# Reshaping a minibinder against Weissella NrdI

The starting design is a 73-residue helical minibinder that lays its second and third helices against a largely loop-built surface of NrdI, the class Ib ribonucleoside-diphosphate reductase assembly flavoprotein from Weissella.

Target: MMPLNLLYISISGNTRSFIDKLTTFADEQGQLSFEPIEVSDASPDIITNSPFFVFVPTYLDGGNGIGNGIIEIMTDALREQLEIPENAKNLIGIIGSGNKNFNAQYILTARRYAVDFNAPLIANYELRGTQSDVERVYQAINQRFYEYNH

Starting design: QFMPDVSLEELEEIIRKAEEELAKAEAAGDEDEARDIRSALAFGQKIYRNKPSYGSKAPTLMRFAYAELRQFL

Binder helix 2 reaches target Ser12, Ser17, Asp20 and Arg128. Helix 3 runs past target Tyr59, Asp61, Phe102 and Arg128, while the binder's N-terminal loop rests near target Asn101 and Phe102.

Every structure and binding effect here comes from computed models of the complex, not from measurement. Each step makes substitutions in the binder's parent sequence, the best design up to that point.

## Met3Gly and Asp32Glu

Do Met3Gly and Asp32Glu improve the fit to the target? Yes, predicted binding improves, and both enter the parent sequence.

Met3 packs against target Asn101 and Phe102, whereas glycine only grazes Phe102. On helix 2, Asp32 sits near the like-charged target Asp20, while Glu32 makes no steady contact. Relief of that repulsion may outweigh the lost packing, though the two effects cannot be separated.

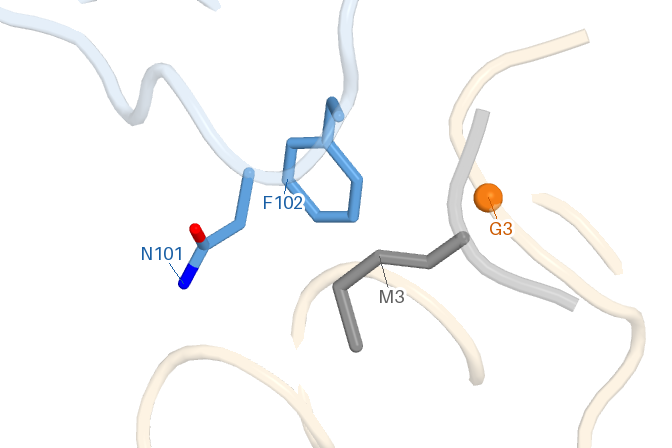
Met3Gly beside target Asn101 and Phe102, with the old side chain gray, the new one orange and target residues blue. Each close-up shows one of several predicted models, with close polar atoms joined by dashes; a bond that most other predictions lack is treated as absent in the text.

## Phe2Trp and Phe72Met

If we can afford only variants that improve binding, does Phe2Trp with Phe72Met qualify? It does not; predicted binding falls sharply.

In the parent, Phe2 rests on target Leu60, Asp61, Phe102 and Ala104, and Phe72 lies against target Arg128. The variant cannot be placed with confidence. Tryptophan may crowd the loop, or methionine may miss the flat ring that suits an arginine.

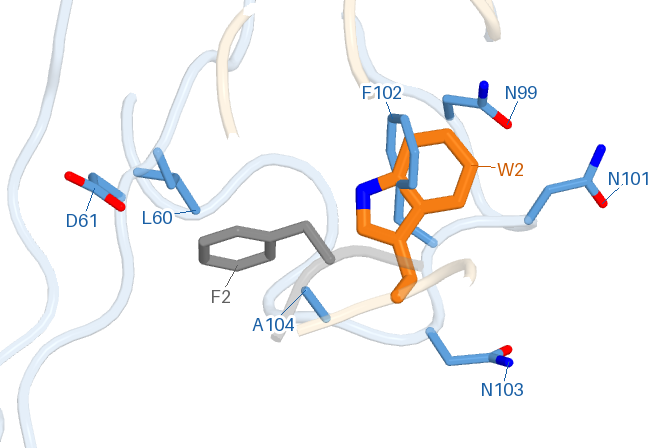
Phe2Trp laid onto the parent's pose, near target Leu60, Asp61 and Phe102.

## Lys57Tyr and Gln71Asp

With Lys57Tyr and Gln71Asp, would the binder hold on more firmly? No, much less firmly, the model predicts.

On helix 3, Lys57 trades its salt bridge with target Asp61 for tyrosine packing on Asp61 and Ile73. Asp71 gains a salt bridge to target Arg128 but lacks glutamine's hydrogen bond to target Asn14, and binder Glu68 loses its bond to Asn14 too. The new charge pair apparently cannot repay these losses.

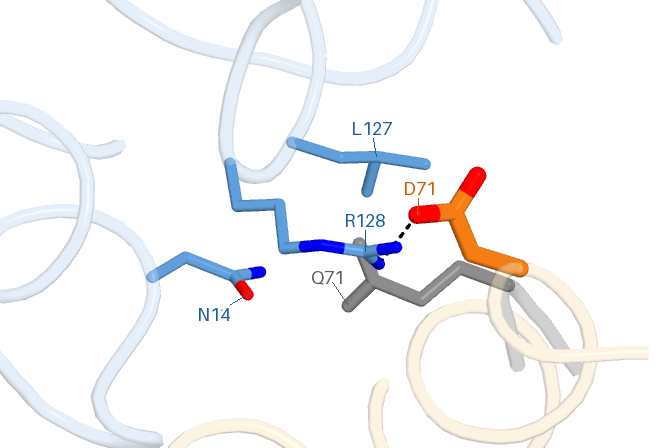
Gln71Asp with target Asn14, Leu127 and Arg128.

## Gln1Val and Arg63Leu

Which way do Gln1Val and Arg63Leu shift affinity? Downward; predicted affinity drops steeply.

Gln1 brushes target Phe102, and valine loses even that. Leu63 packs on Phe102, which arginine hardly reaches, while binder Phe43 shifts from target Met74 to Tyr59. These contacts do not explain so large a drop.

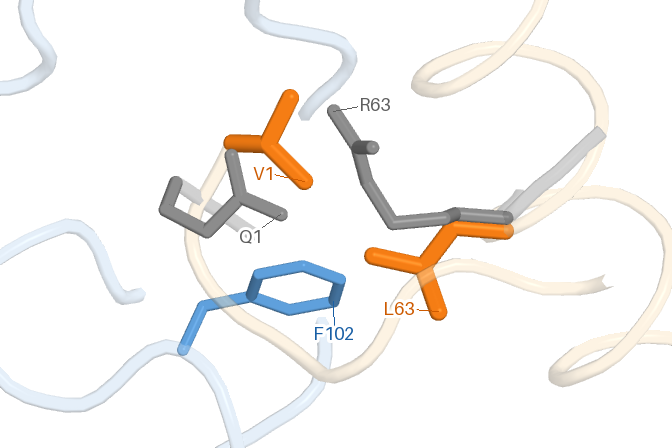
Gln1Val and Arg63Leu with target Phe102.

## Asp36Tyr and Glu68Gln

What do Asp36Tyr and Glu68Gln do to binding? They severely erode it in the prediction, leaving no reliable binding pose.

Asp36, on helix 2, hydrogen-bonds to target Ser17 and forms a salt bridge with Arg128. Glu68, on helix 3, hydrogen-bonds to target Ser12, Asn14 and Tyr59. Removing both carboxylates probably strips this polar patch of strong acceptors.

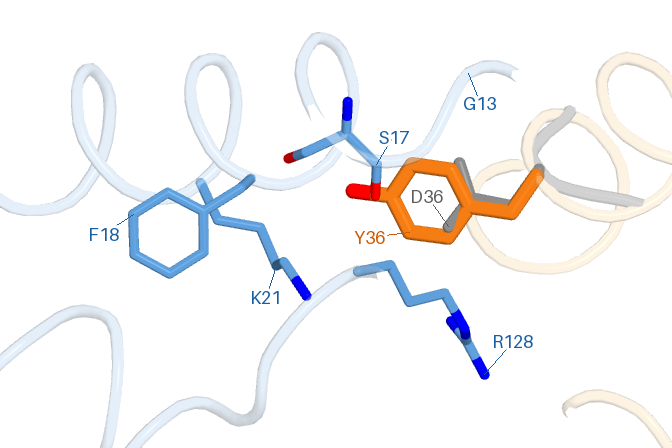
Asp36Tyr superposed on the parent's pose, near target Ser17 and Arg128.

## Gly3Ile and Glu68Asp

How do Gly3Ile and Glu68Asp affect the thermodynamic favourability of binding? It is predicted to rise greatly, and both join the parent sequence.

Isoleucine restores the packing on target Asn101 and Phe102 that glycine lacks, and binder Gln1 gains a backbone hydrogen bond to Asn101. Asp68 keeps glutamate's bonds to target Ser12, Asn14 and Tyr59 with a shorter, less flexible side chain. A better seated loop and a more restrained carboxylate could both contribute.

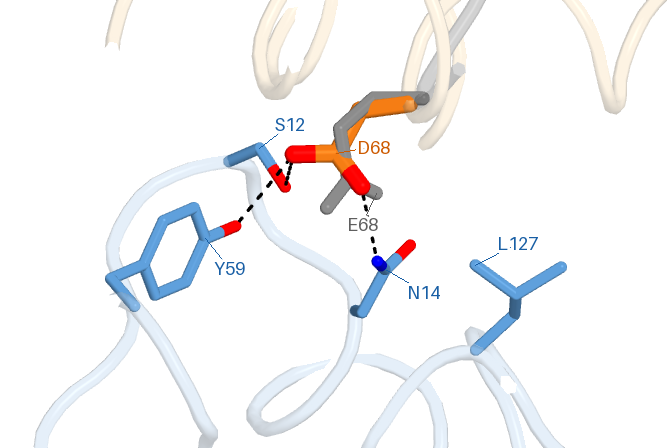
Glu68Asp with target Ser12, Asn14, Tyr59 and Leu127.

## Gln1Met and Asp36Glu

Do Gln1Met and Asp36Glu make the surfaces more complementary? No, modelled binding becomes much worse.

Met1 packs on target Asn101, but the backbone hydrogen bond disappears. Glu36 still reaches target Ser17 and Arg128, yet no longer packs on the arginine, and neighbouring binder Arg35 loses its salt bridge to target Asp20. The extra methylene may push this network out of register.

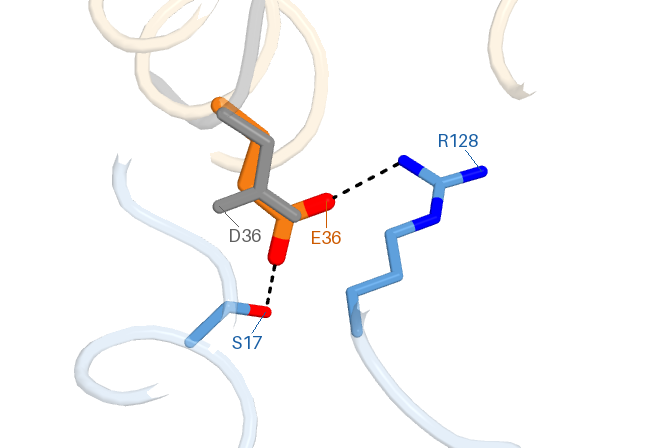
Asp36Glu with target Ser17 and Arg128.

## Arg70Ala and Gln71Leu

Would Arg70Ala with Gln71Leu earn a place in a budget reserved for better binders? It would not; computed binding plunges, and the docking becomes uncertain.

Arg70 only skims target Asn101, but Gln71 hydrogen-bonds to target Asn14 and Arg128 and packs against Leu127 and Arg128. Leucine cannot make those bonds, so it is the likelier cause.

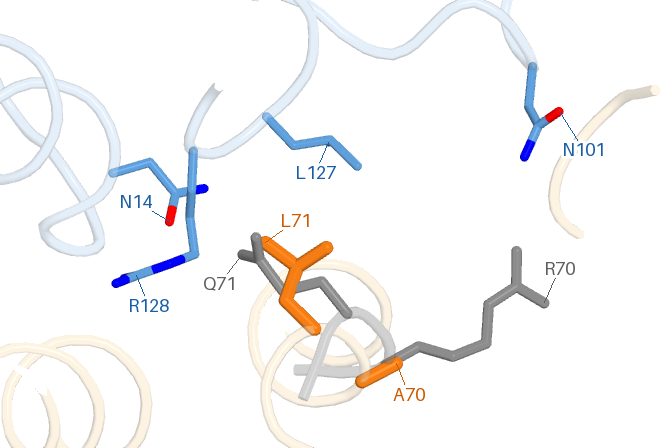
Arg70Ala and Gln71Leu with target Asn14, Asn101, Leu127 and Arg128.

## Ile3Val and Asp68Ile

Would a binder carrying Ile3Val and Asp68Ile grip more tightly? No, its predicted grip is far weaker, with no convincing placement.

Valine merely trims the side chain that packs on target Asn101 and Phe102. Isoleucine at 68 puts hydrocarbon where target Ser12, Asn14 and Tyr59 have a hydrogen-bond partner, which is probably the larger penalty.

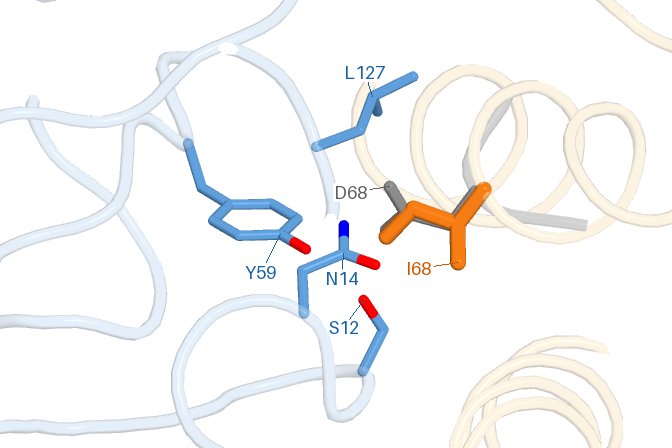
Asp68Ile overlaid on the parent's pose, with target Ser12, Asn14, Tyr59 and Leu127.

## Phe64Leu and Phe72Met

Where does affinity head with Phe64Leu and Phe72Met? Far downward in the prediction, which finds no trustworthy arrangement.

Helix 3 gives up the Phe64 ring, nestled against target Tyr59, Leu60 and Phe102, and the Phe72 ring on target Arg128. Hydrophobicity alone seems insufficient at one or both sites. Phe72Met has now accompanied two large losses, though never on its own.

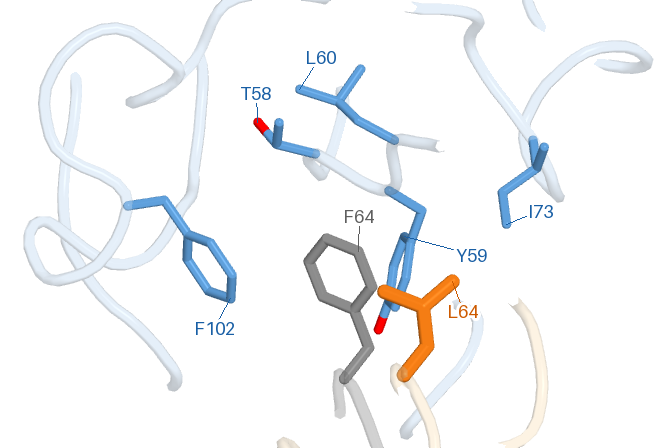
Phe64Leu with target Thr58, Tyr59, Leu60, Ile73 and Phe102.

## Thr60Ser and Phe64Tyr

Briefly, how do Thr60Ser and Phe64Tyr change binding? They boost predicted binding, and the parent sequence takes both.

Ser60 preserves threonine's hydrogen bond and packing with target Asp61. Tyr64 keeps the ring against target Tyr59, Leu60 and Phe102 and adds a hydrogen bond to the Leu60 backbone. That bond is a plausible source of the gain, although serine may share in it.

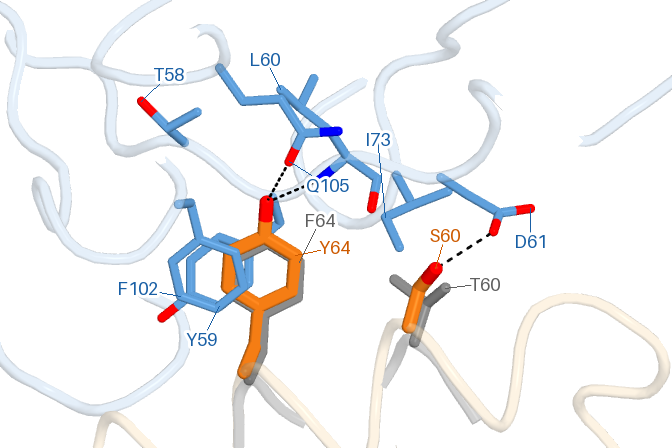
Thr60Ser and Phe64Tyr with target Tyr59, Leu60, Asp61 and Phe102.

## Lys57Gly and Tyr64Gln

Is binding more favourable with Lys57Gly and Tyr64Gln? No, its computed favourability goes down.

Gly57 bonds to target Asp61 through its backbone but gives up lysine's packing on Asp61 and Ile73. Gln64 still touches target Tyr59 and Phe102, but leaves Leu60 and bonds to the Thr58 backbone instead. Binder Ser60 also lets go of Asp61. Several new hydrogen bonds form, yet they seem not to replace the lost packing.

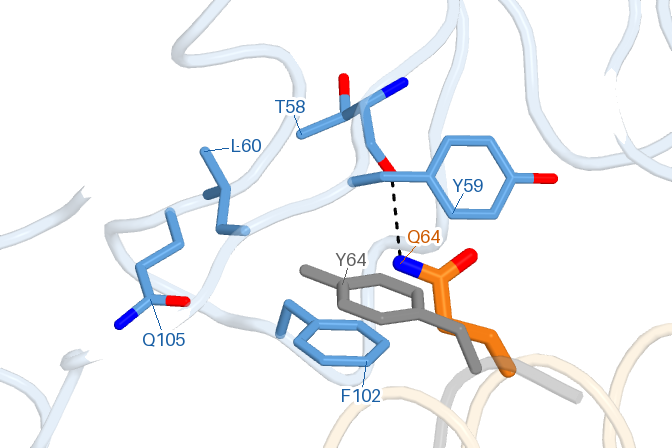
Tyr64Gln with target Thr58, Tyr59, Leu60 and Phe102.

## Asp36Trp and Phe43Met

Do Asp36Trp and Phe43Met give a better match to the target? No, predicted binding worsens greatly.

Met43 keeps phenylalanine's contacts with target Ile11, Ser12 and Tyr59. Trp36 spreads over target Gly13, Arg16, Ser17 and Asp20, but forfeits the Ser17 hydrogen bond and the Arg128 salt bridge. Broad packing appears a poor substitute for aspartate's polar pairing.

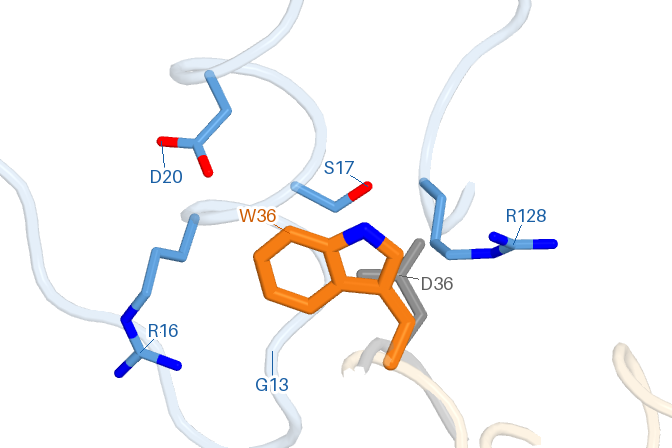
Asp36Trp with target Gly13, Arg16, Ser17, Asp20 and Arg128.

## Phe2Val and Lys57Tyr

If only improvements are worth paying for, does Phe2Val with Lys57Tyr make the cut? It does not; predicted binding is about flat, so the parent sequence stays.

Val2, like Phe2 in this parent, just grazes target Asn101 and Asn103. Tyr57 packs on target Asp61 and Ile73 as lysine does. This tolerance hints that Gln71Asp drove the earlier loss alongside Lys57Tyr, though the parent has since changed.

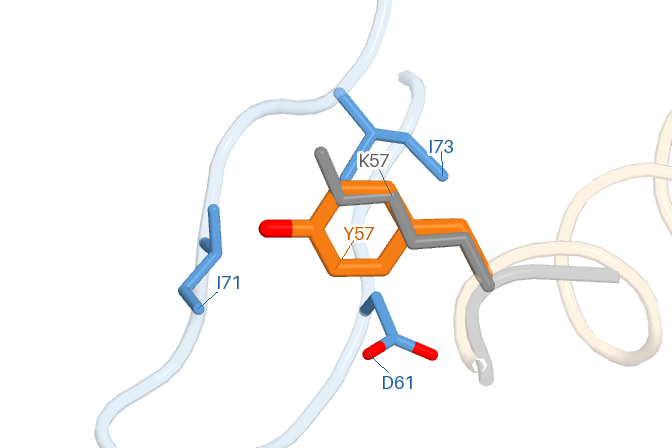
Lys57Tyr with target Asp61, Ile71 and Ile73.

## Tyr64Ile and Gln71Leu

Would Tyr64Ile and Gln71Leu fasten the binder more securely? No, far less securely in the model, which cannot settle on a binding position.

Isoleucine lacks the ring and hydroxyl that engage target Tyr59, Leu60 and Phe102, and leucine lacks the amide that bonds to target Asn14 and Arg128. Helix 3 probably loses two anchors at once.

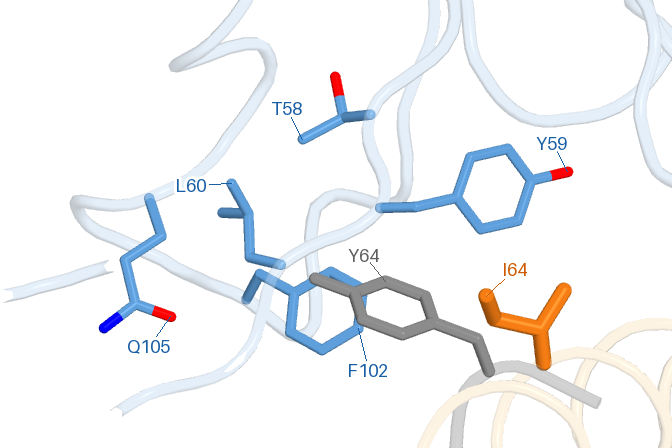
Tyr64Ile with target Thr58, Tyr59, Leu60, Phe102 and Gln105.

## Ala40Ser and Gln71Asp

In which direction do Ala40Ser and Gln71Asp move affinity? Downward; affinity is expected to drop.

Ala40, on helix 2, makes a backbone-to-backbone hydrogen bond with target Ser12 that the serine variant loses. Asp71 again gains a salt bridge to target Arg128 and gives up Asn14, while binder Asp68 loses its bond to target Tyr59. Either substitution could be loosening this polar cluster.

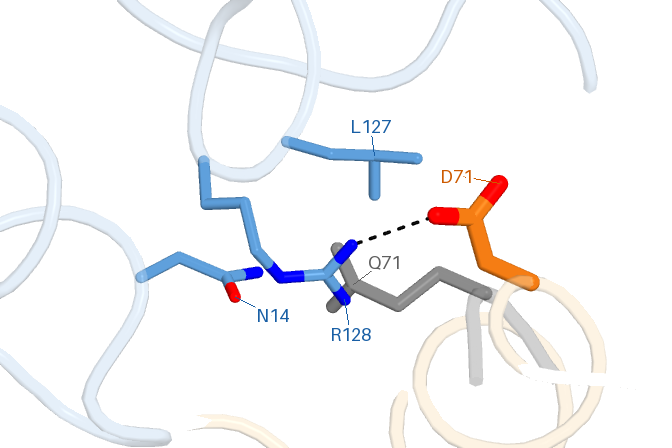
Gln71Asp alongside target Asn14, Leu127 and Arg128.

## What NrdI wants from a binder

The best design overall comes from the Thr60Ser and Phe64Tyr step. It differs from the start by Met3Ile, Asp32Glu, Thr60Ser, Phe64Tyr and Glu68Asp, and is predicted to bind far better, with a confidently modelled interface.

Final design: QFIPDVSLEELEEIIRKAEEELAKAEAAGDEEEARDIRSALAFGQKIYRNKPSYGSKAPSLMRYAYADLRQFL

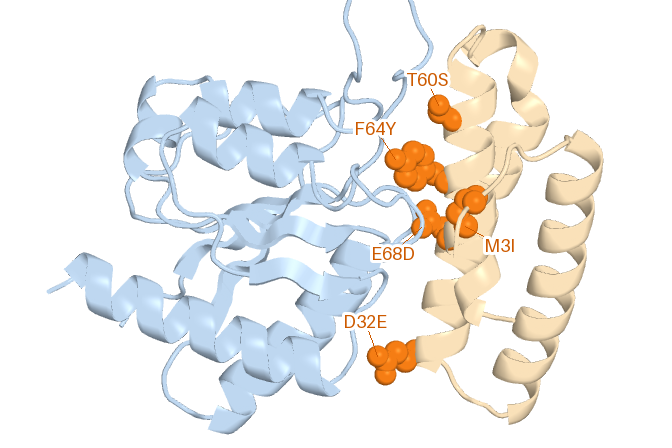
The final complex, with the target pale blue, the binder pale orange and side chains that differ from the start as orange spheres.

Because substitutions came in pairs, each positional preference is an inference. The predictions favor a precise polar core on the binder: Asp36 facing target Ser17 and Arg128, Asp68 facing target Ser12, Asn14 and Tyr59, and Gln71 bridging target Asn14 and Arg128. A small Ala40 lets the backbone meet target Ser12.

Around that core, they favor aromatic binder residues: Tyr64 against target Tyr59, Leu60 and Phe102, Phe43 over target Ile11 and Ser12, and Phe72 on target Arg128. Binder Ile3 suits target Asn101 and Phe102, and the hydroxyl of binder Ser60 suits target Asp61. Binder positions 2 and 57 tolerate some change.

The predictions argue against hydrophobic replacements in the polar core, a longer acid at 36, loss of the ring at 64, and a like charge close to target Asp20. They also disfavor trading an established hydrogen-bond network for one new salt bridge or for more packing.